# Substitutions in a minibinder against an OmpR-family response regulator

The target was an OmpR-family DNA-binding response regulator from Heyndrickxia coagulans.

Target sequence: MCKPQISFITGMLLEQHLPKLDGNSLCHEIRTKWKSDMPIIFISAISEKKEIIEGLRLGADDFVTKPFDPEELMARIRTVIRRAGEHCLKISYFGLTLKQRKREVWLEGKKLQLTKTEYRLLYFLMKNPNQVLTRQQLIERLYPLNEKHVYDRTIDVHIKKLREKIEKRPSSPTRIITVRGLGYMFQVDEDF

Starting binder: YFERQLAKMRKYKGNKEQFHRAMINILQSADETEKKDPEEAQRQRQEFLEALRQLVKEFMEAQ

Predicted starting complex, target first:
């Protein structure tokens, strides 16, 4: 089940052992009381195999021992979030819903017909809300083989087709935003 | 420093990378504190985890 983890909390770093509330207890509560598959990474000074296995059995997605490299830890966070998004059954923003299991896209209760490429592009954009994705990043995600004839304009064509299907006014888009000189972003309004 | 990062984490909305960096900064700050005051470092780590639990609770209850 995929809750709106993408729009708010999409990964947590928990210190495994503490005297009152500890990471093991919070992980257990998240998995059992809240029944959430929210990405969790344990941080621990203890590197014994038994403790690592125990943390993973409690439902953590990764386990990192101290001392840690901040950039390595950021990369691990991105990885567990990507994996969670790949298993997410449903992503929904402002009446636009992706149902991943059936590969269906719905807009305000009406099912849309997207090509395979359009679906994958929309999926990648919606998994990374409020993040500018360059045309090259989009190309690499959609066409992982080294295809020489896949140019930036190919992405632009697919973006245009998506806008025609999901935007109220494709010429004045509010969902898929062009960030001039950089690429495209799926915009999710911030709560104020 | 610790308190400011914790406050930023609590008020965060929208940008997940900024949220994750605040958590990393908090963890590093507690590790630096431990070098001189292990009891304060433990209190800081406990406060961080309780703040995380509260954020999760609020998020799940808003569902």

None of these binders was made or assayed; all structures and outcomes are computed predictions.

## Trial 1: Y to E at position 12, L to K at position 49

Binder Y12 grazed target F8, while binder L49 lay among target L14, L18, L21, D22 and L26. The variant ranked lower than the starting design, which remained the parent. The glutamate found no steady partner. The lysine hydrogen-bonded to the backbone of target L21 but left L14 and L26, suggesting that a charge suited this leucine-rich patch poorly.

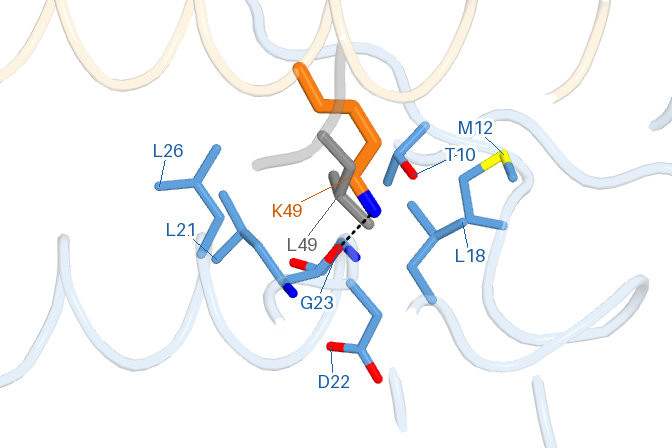
L (gray) to K (orange) at position 49, with target residues including L18, L21, D22 and L26 in blue. The close-ups each come from a single predicted structure, whose polar contacts are dashed; the discussion ignores those that don't recur across predictions.

## Trial 2: R to Q at position 21, I to P at 24, Q to L at 28, L to Q at 49

Binder R21 formed a salt bridge with target E71, binder I24 and Q28 covered target F68, P70, L73 and M74, and binder L49 occupied the leucine patch. This combination scored below the parent. The salt bridge disappeared, and binder Q49 gained backbone hydrogen bonds but lost target L26. Proline may also have strained the binder's second helix, though no cause was isolated.

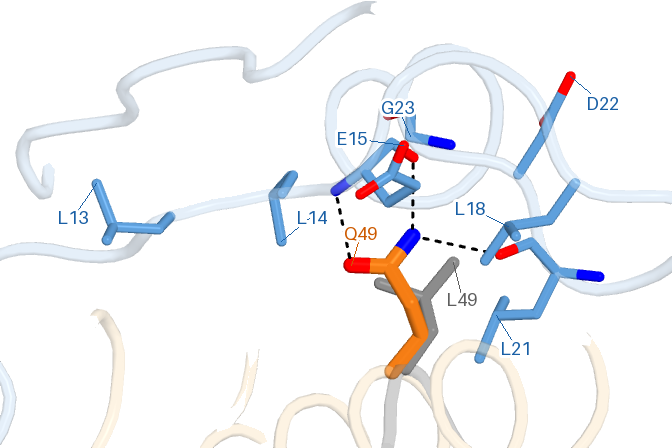
L to Q at position 49, with target L14, E15, L18 and L21.

## Trial 3: M to Q at position 23, F to H at position 59

Binder M23 rested against target M12 and L13, and binder F59 against target Q5 and F8. The pair was predicted to bind better and was carried forward. Binder Q23 hydrogen-bonded to the backbone of target G11 and L13, whereas the histidine only brushed target F8. An amide satisfying exposed backbone groups plausibly explained the gain, but neither substitution was tried alone.

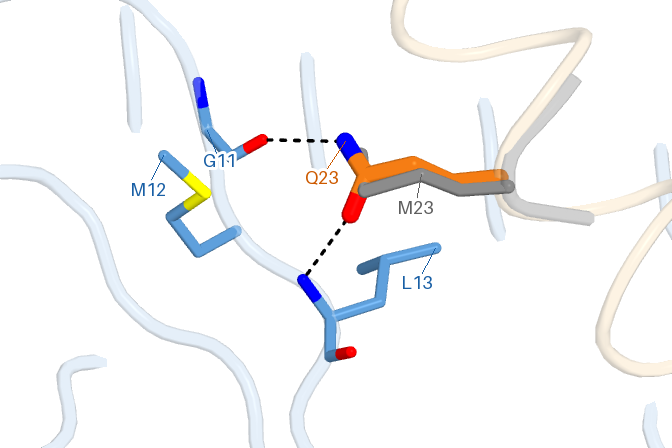
M to Q at position 23, with target G11, M12 and L13.

## Trial 4: K to D at position 16, I to V at position 24

Binder K16 had no stable contact, and binder I24 touched target P70, L73 and M74. The variant ranked about level with the parent and was not kept. Valine reached the same residues and aspartate stayed free, so this nonpolar surface apparently tolerated a slightly smaller side chain.

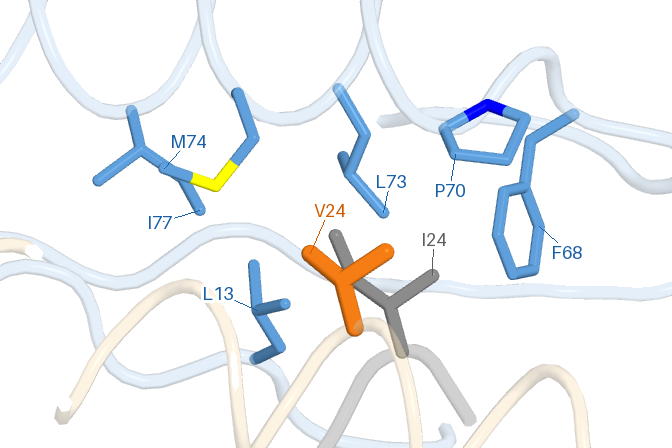
I to V at position 24, with target P70, L73 and M74.

## Trial 5: I to Q at position 24, Q to I at position 42

Binder I24 sat on target P70, L73 and M74, and binder Q42 on target P19. Predicted binding worsened. The new isoleucine kept target P19, and the glutamine added a hydrogen bond to the backbone of target P70. That bond perhaps failed to repay the cost of burying an amide among nonpolar residues.

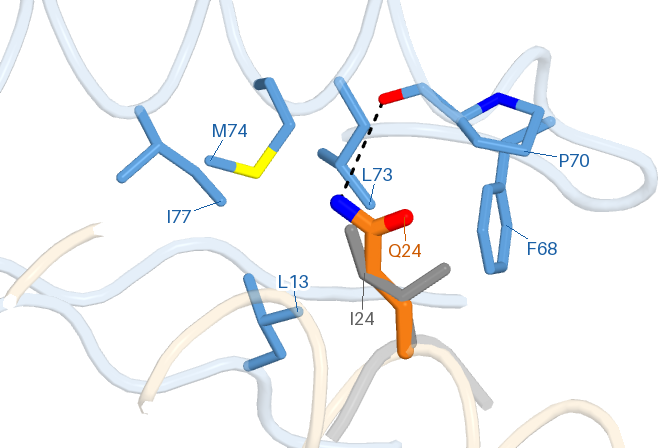
I to Q at position 24, with target F68, P70, L73 and M74.

## Trial 6: L to I at position 49, L to Q at position 52

Binder L49 filled the leucine patch, and binder L52 leaned on target M12. The design scored above the parent and replaced it. Isoleucine retained the patch except for target L14, while glutamine kept target M12 and hydrogen-bonded to the backbone of L13. As in trial 3, pairing an amide with this backbone may have helped, although the isoleucine could also have contributed.

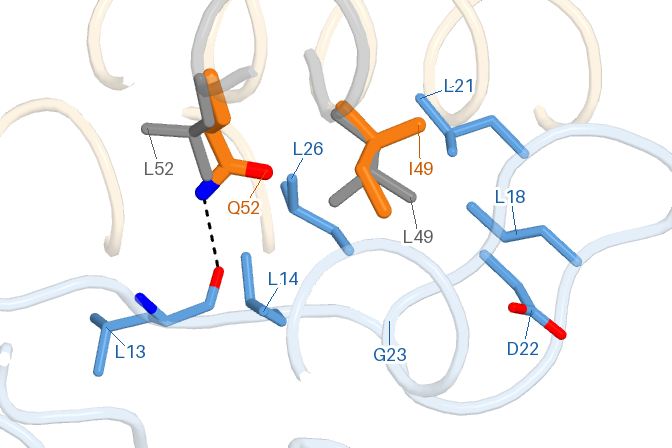
L to I at position 49 and L to Q at position 52, with target L13, L18, L21 and L26.

## Trial 7: E to W at position 17, H to L at 20, Q to G at 52, L to M at 55

Binder E17 formed a salt bridge with target R78, and binder H20 contacted target G11, M74, I77 and I81. Binder Q52 bonded to target L13, while binder L55 skimmed target I9. The result ranked lower. Tryptophan lay against target R78 and I81 without a salt bridge, leucine lost target M74 and I81, and glycine gave up the backbone bond. Any of these losses, or glycine's weak helix propensity, could have been responsible.

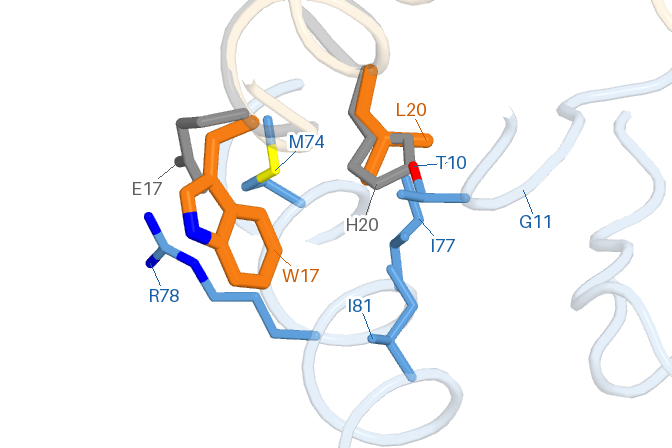
H to L at position 20 and E to W at position 17, with target M74, I77, R78 and I81.

## Trial 8: L to F at position 27, Q to R at 42, R to Y at 45, M to R at 60

Binder L27 nestled against target L13, I43 and F68. Binder Q42 and R45 met target E15, L18 and P19, and binder M60 met target W34 and S36. This variant was predicted to bind far worse. Phenylalanine added target L14, and binder Y45 and R60 gained hydrogen bonds, but binder F19 and I24 lost target M12 and L13, respectively. The larger ring may have displaced its neighbours, though the contacts did not explain so large a drop.

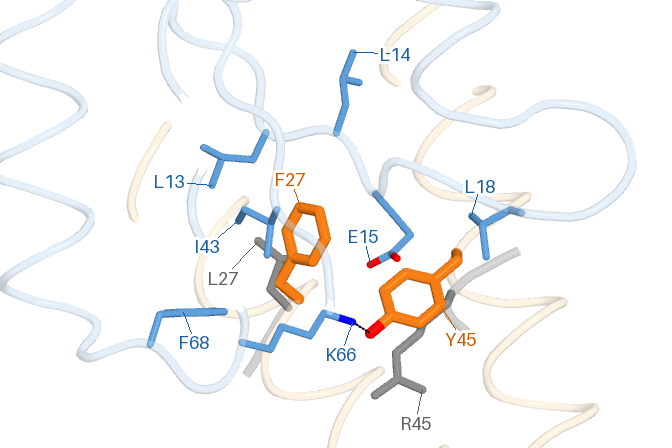
L to F at position 27 and R to Y at position 45, with target L13, I43, K66 and F68.

## Trial 9: I to L at position 24, M to F at position 60

Binder I24 contacted target L13, P70, L73 and M74, and binder M60 lay on target W34 and S36. The ranking was essentially unchanged, and the parent stayed. Leucine lost target L13 and phenylalanine added target M38. Both sites seemed to accept another hydrophobic shape.

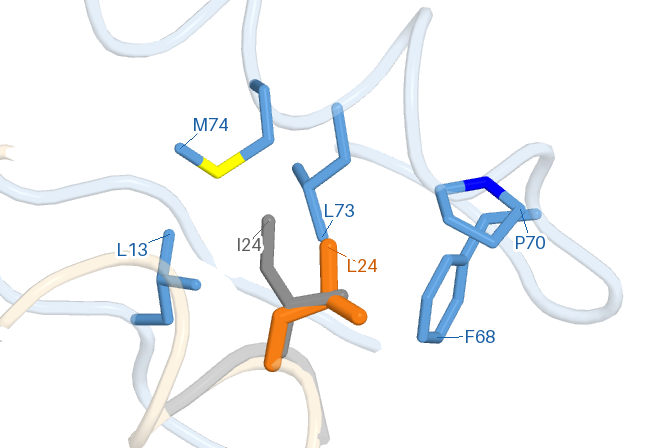
I to L at position 24, with target L13, P70, L73 and M74.

## Trial 10: F to L at position 19, L to T at position 27

Binder F19 touched target I9 and M12, while binder L27 spanned target L13, I43 and F68. The pair scored below the parent. The new leucine shifted to target T10, threonine reached only target F68, and binder Q23 lost its bond to target L13. Smaller side chains probably loosened the packing around that bond.

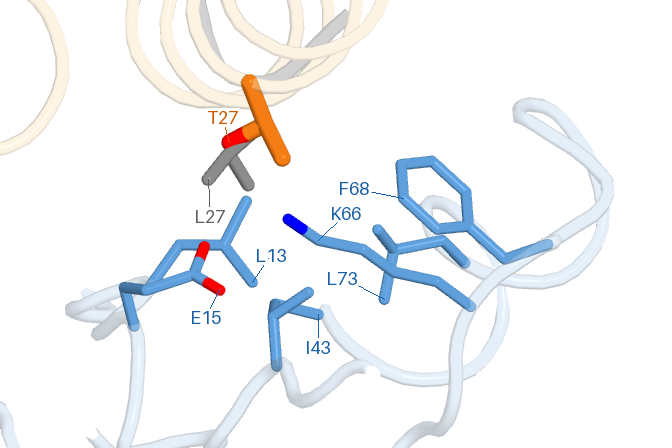
L to T at position 27, with target L13, I43 and F68.

## Trial 11: F to Y at position 48, V to S at position 56

Binder F48 made glancing contact with target L13, and binder V56 sat among target M12, I30 and M38. Binding was predicted to be worse. Tyrosine hydrogen-bonded to the backbone of target L13, but serine kept only target M38. The lost hydrophobic contact likely outweighed the added bond.

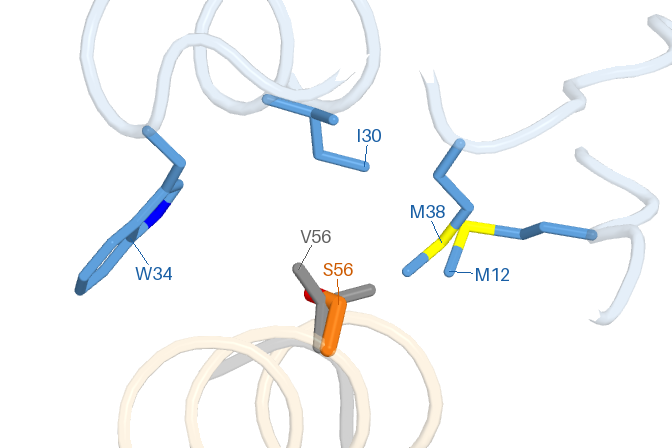
V to S at position 56, with target M12, I30 and M38.

## Trial 12: D to E at position 31, Q to Y at position 63

Binder D31 formed a salt bridge with target K66, and binder Q63 scarcely reached target P4. The variant ranked lower. Tyrosine only grazed target F8. The longer glutamate preserved the bridge but approached target E15, possibly introducing repulsion.

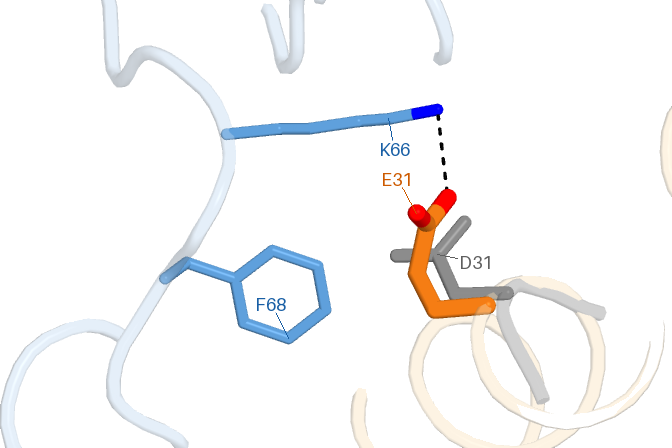
D to E at position 31, with target K66 and F68.

## Trial 13: Y to D at position 1, E to Q at 3, K to D at 16, Q to L at 28

Binder Y1 and E3 had no lasting contacts, binder K16 brushed target S7, F8 and T10, and binder Q28 lay over target F68 and P70. The combination ranked higher and became the parent. Contacts hardly changed and did not explain the gain. Leucine may have better matched the nonpolar rings of target F68 and P70, but its effect was not isolated.

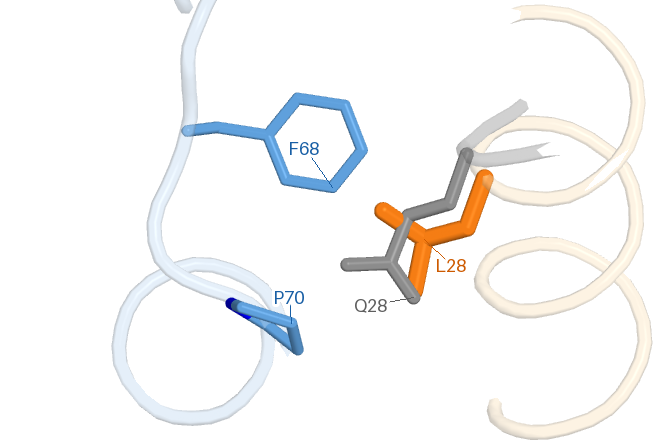
Q to L at position 28, with target F68 and P70.

## Trial 14: G to L at position 14, Q to L at position 23

Binder G14, in a loop, lightly touched target F8, and binder Q23 bonded to the backbone of target G11 and L13. The design scored below the parent. Binder L14 made no steady contact, and binder L23 touched target L13 without those bonds. This supported a role for the amide, although replacing a loop glycine could also have been costly.

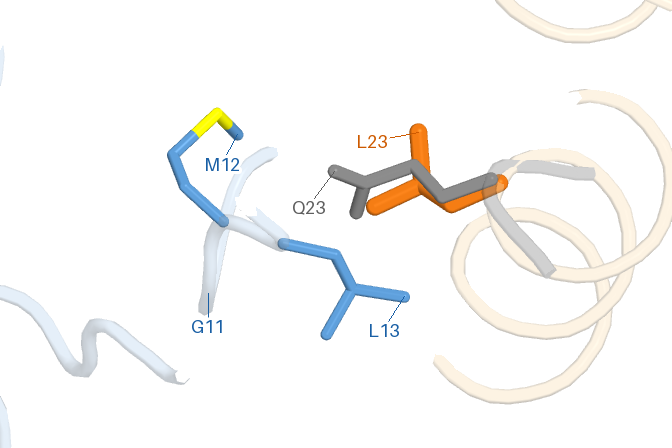
Q to L at position 23, with target G11, M12 and L13.

## Trial 15: H to F at position 20, L to M at position 55

Binder H20 bonded to the backbone of target G11 and contacted M74, I77 and I81, while binder L55 skimmed target M12. Predicted binding was about the same, so the parent was retained. Methionine remained peripheral. Phenylalanine lost the bond and target M74 but gained target T10 and L13, perhaps an even exchange.

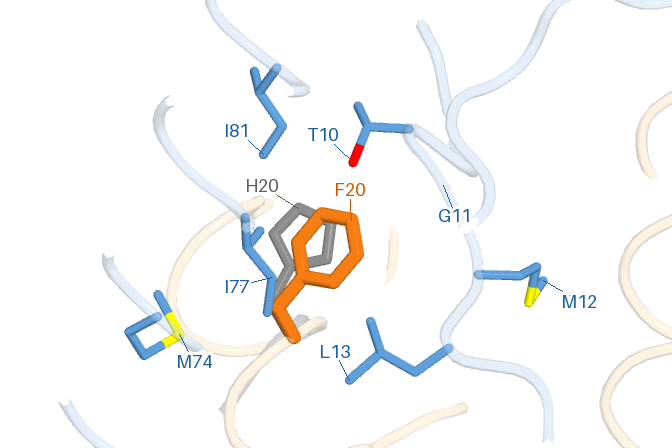
H to F at position 20, with target T10, G11, L13, I77 and I81.

## Trial 16: Q to A at position 23, L to V at position 27

Binder Q23 engaged the backbone of target G11 and L13, and binder L27 contacted target L13, I43 and F68. The variant was predicted to bind worse. Alanine lacked the hydrogen bonds, and valine, like threonine earlier, reached only target F68. Both side chains were probably too short for their sites.

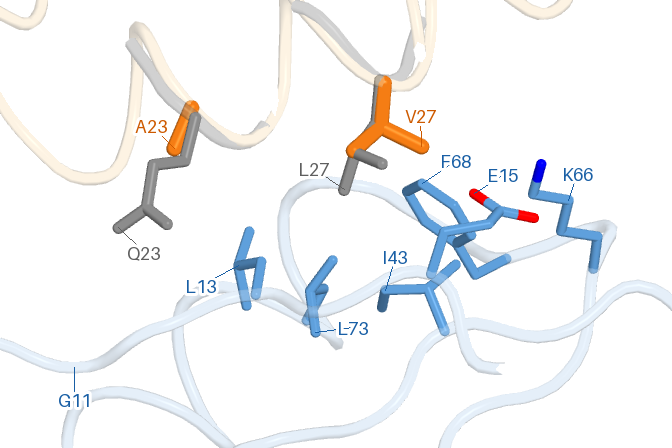
L to V at position 27 and Q to A at position 23, with target G11, L13, I43 and F68.

## Trial 17: D to N at position 31, E to Q at position 61

Binder D31 paired with target K66, and binder E61 lay at the edge of target W34. The design scored on a par with the parent and was not adopted. Both amides made only faint contacts, suggesting that the lost salt bridge had contributed little.

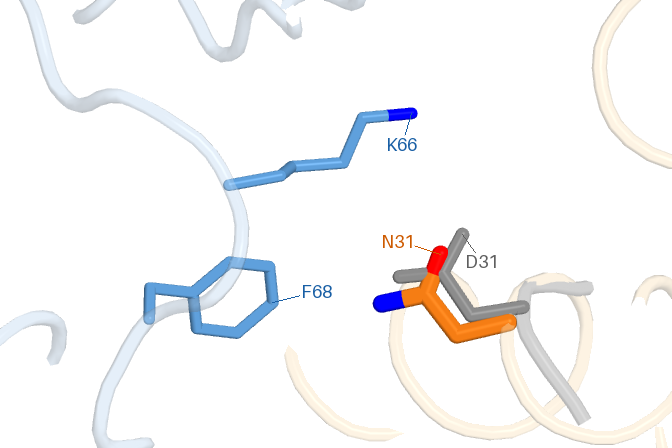
D to N at position 31, with target K66 and F68.

## Trial 18: E to K at position 17, Q to K at 46, I to A at 49, E to M at 61

Binder E17 paired with target R78, and binder Q46 bonded to the backbone of target L21. Binder I49 covered the leucine patch, and binder E61 grazed target W34. This set ranked lower. Methionine settled against target W34, but the salt bridge and backbone bond vanished, and alanine hardly reached the patch. These losses may have acted together.

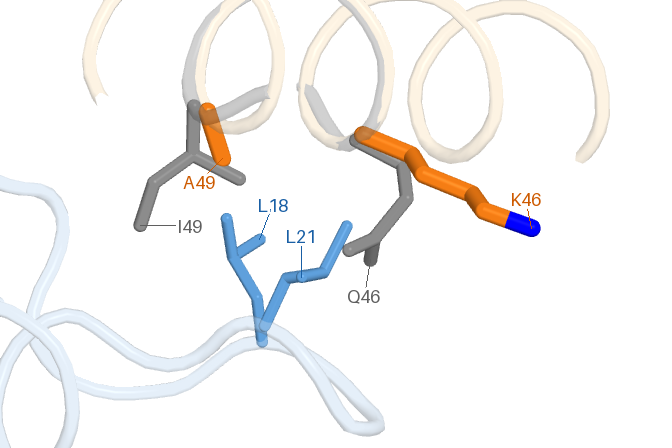
I to A at position 49 and Q to K at position 46, with target L18 and L21 and the old binder overlaid on the new pose.

## The final design

The best design came from trial 13 and ranked far higher than the start, with a confidently predicted interface. It carried the substitutions of trials 3, 6 and 13, giving binder D1, Q3, D16, Q23, L28, I49, Q52 and H59.

Final binder: DFQRQLAKMRKYKGNDEQFHRAQINILLSADETEKKDPEEAQRQRQEFIEAQRQLVKEHMEAQ

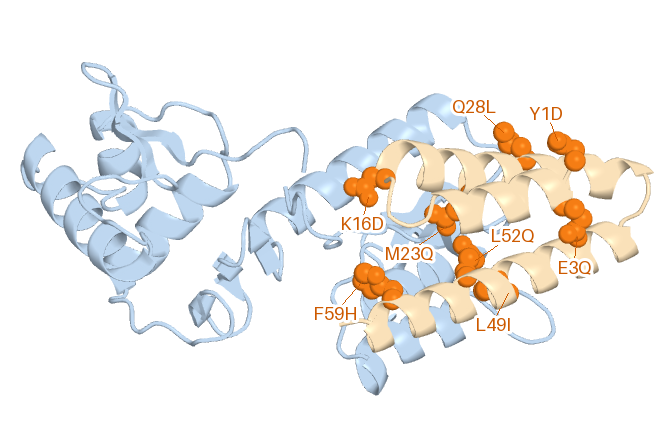
The final complex, with the target pale blue, the binder pale orange and side chains that differ from the start as orange spheres.

## What the predictions favored

The predictions favored two helices that combined hydrophobic packing with hydrogen bonds to the target backbone at G11 and L13, supplied by glutamines at binder positions 23 and 52. Because substitutions always came in groups, each positional preference is an inference.

Around these amides, the better designs placed binder L27 against target L13, I43 and F68, and binder L28 on target F68 and P70. They had isoleucine or leucine at binder position 49 in the leucine patch, and valine at 56 against target M12, I30 and M38. Binder position 24 accepted isoleucine, valine or leucine, position 20 histidine or phenylalanine, and position 60 methionine or phenylalanine. Binder E17 stayed paired with target R78 in the best design, whereas the bridge to target K66 appeared dispensable.

On the binder, the predictions argued against polar residues or proline at 24, smaller or bulkier residues at 27, polar or very small residues at 49 and 56, glutamate at 31, and removal of the amides at 23 and 52. New hydrogen bonds did not appear to pay when they put a polar group into the hydrophobic patches at binder positions 24 and 49.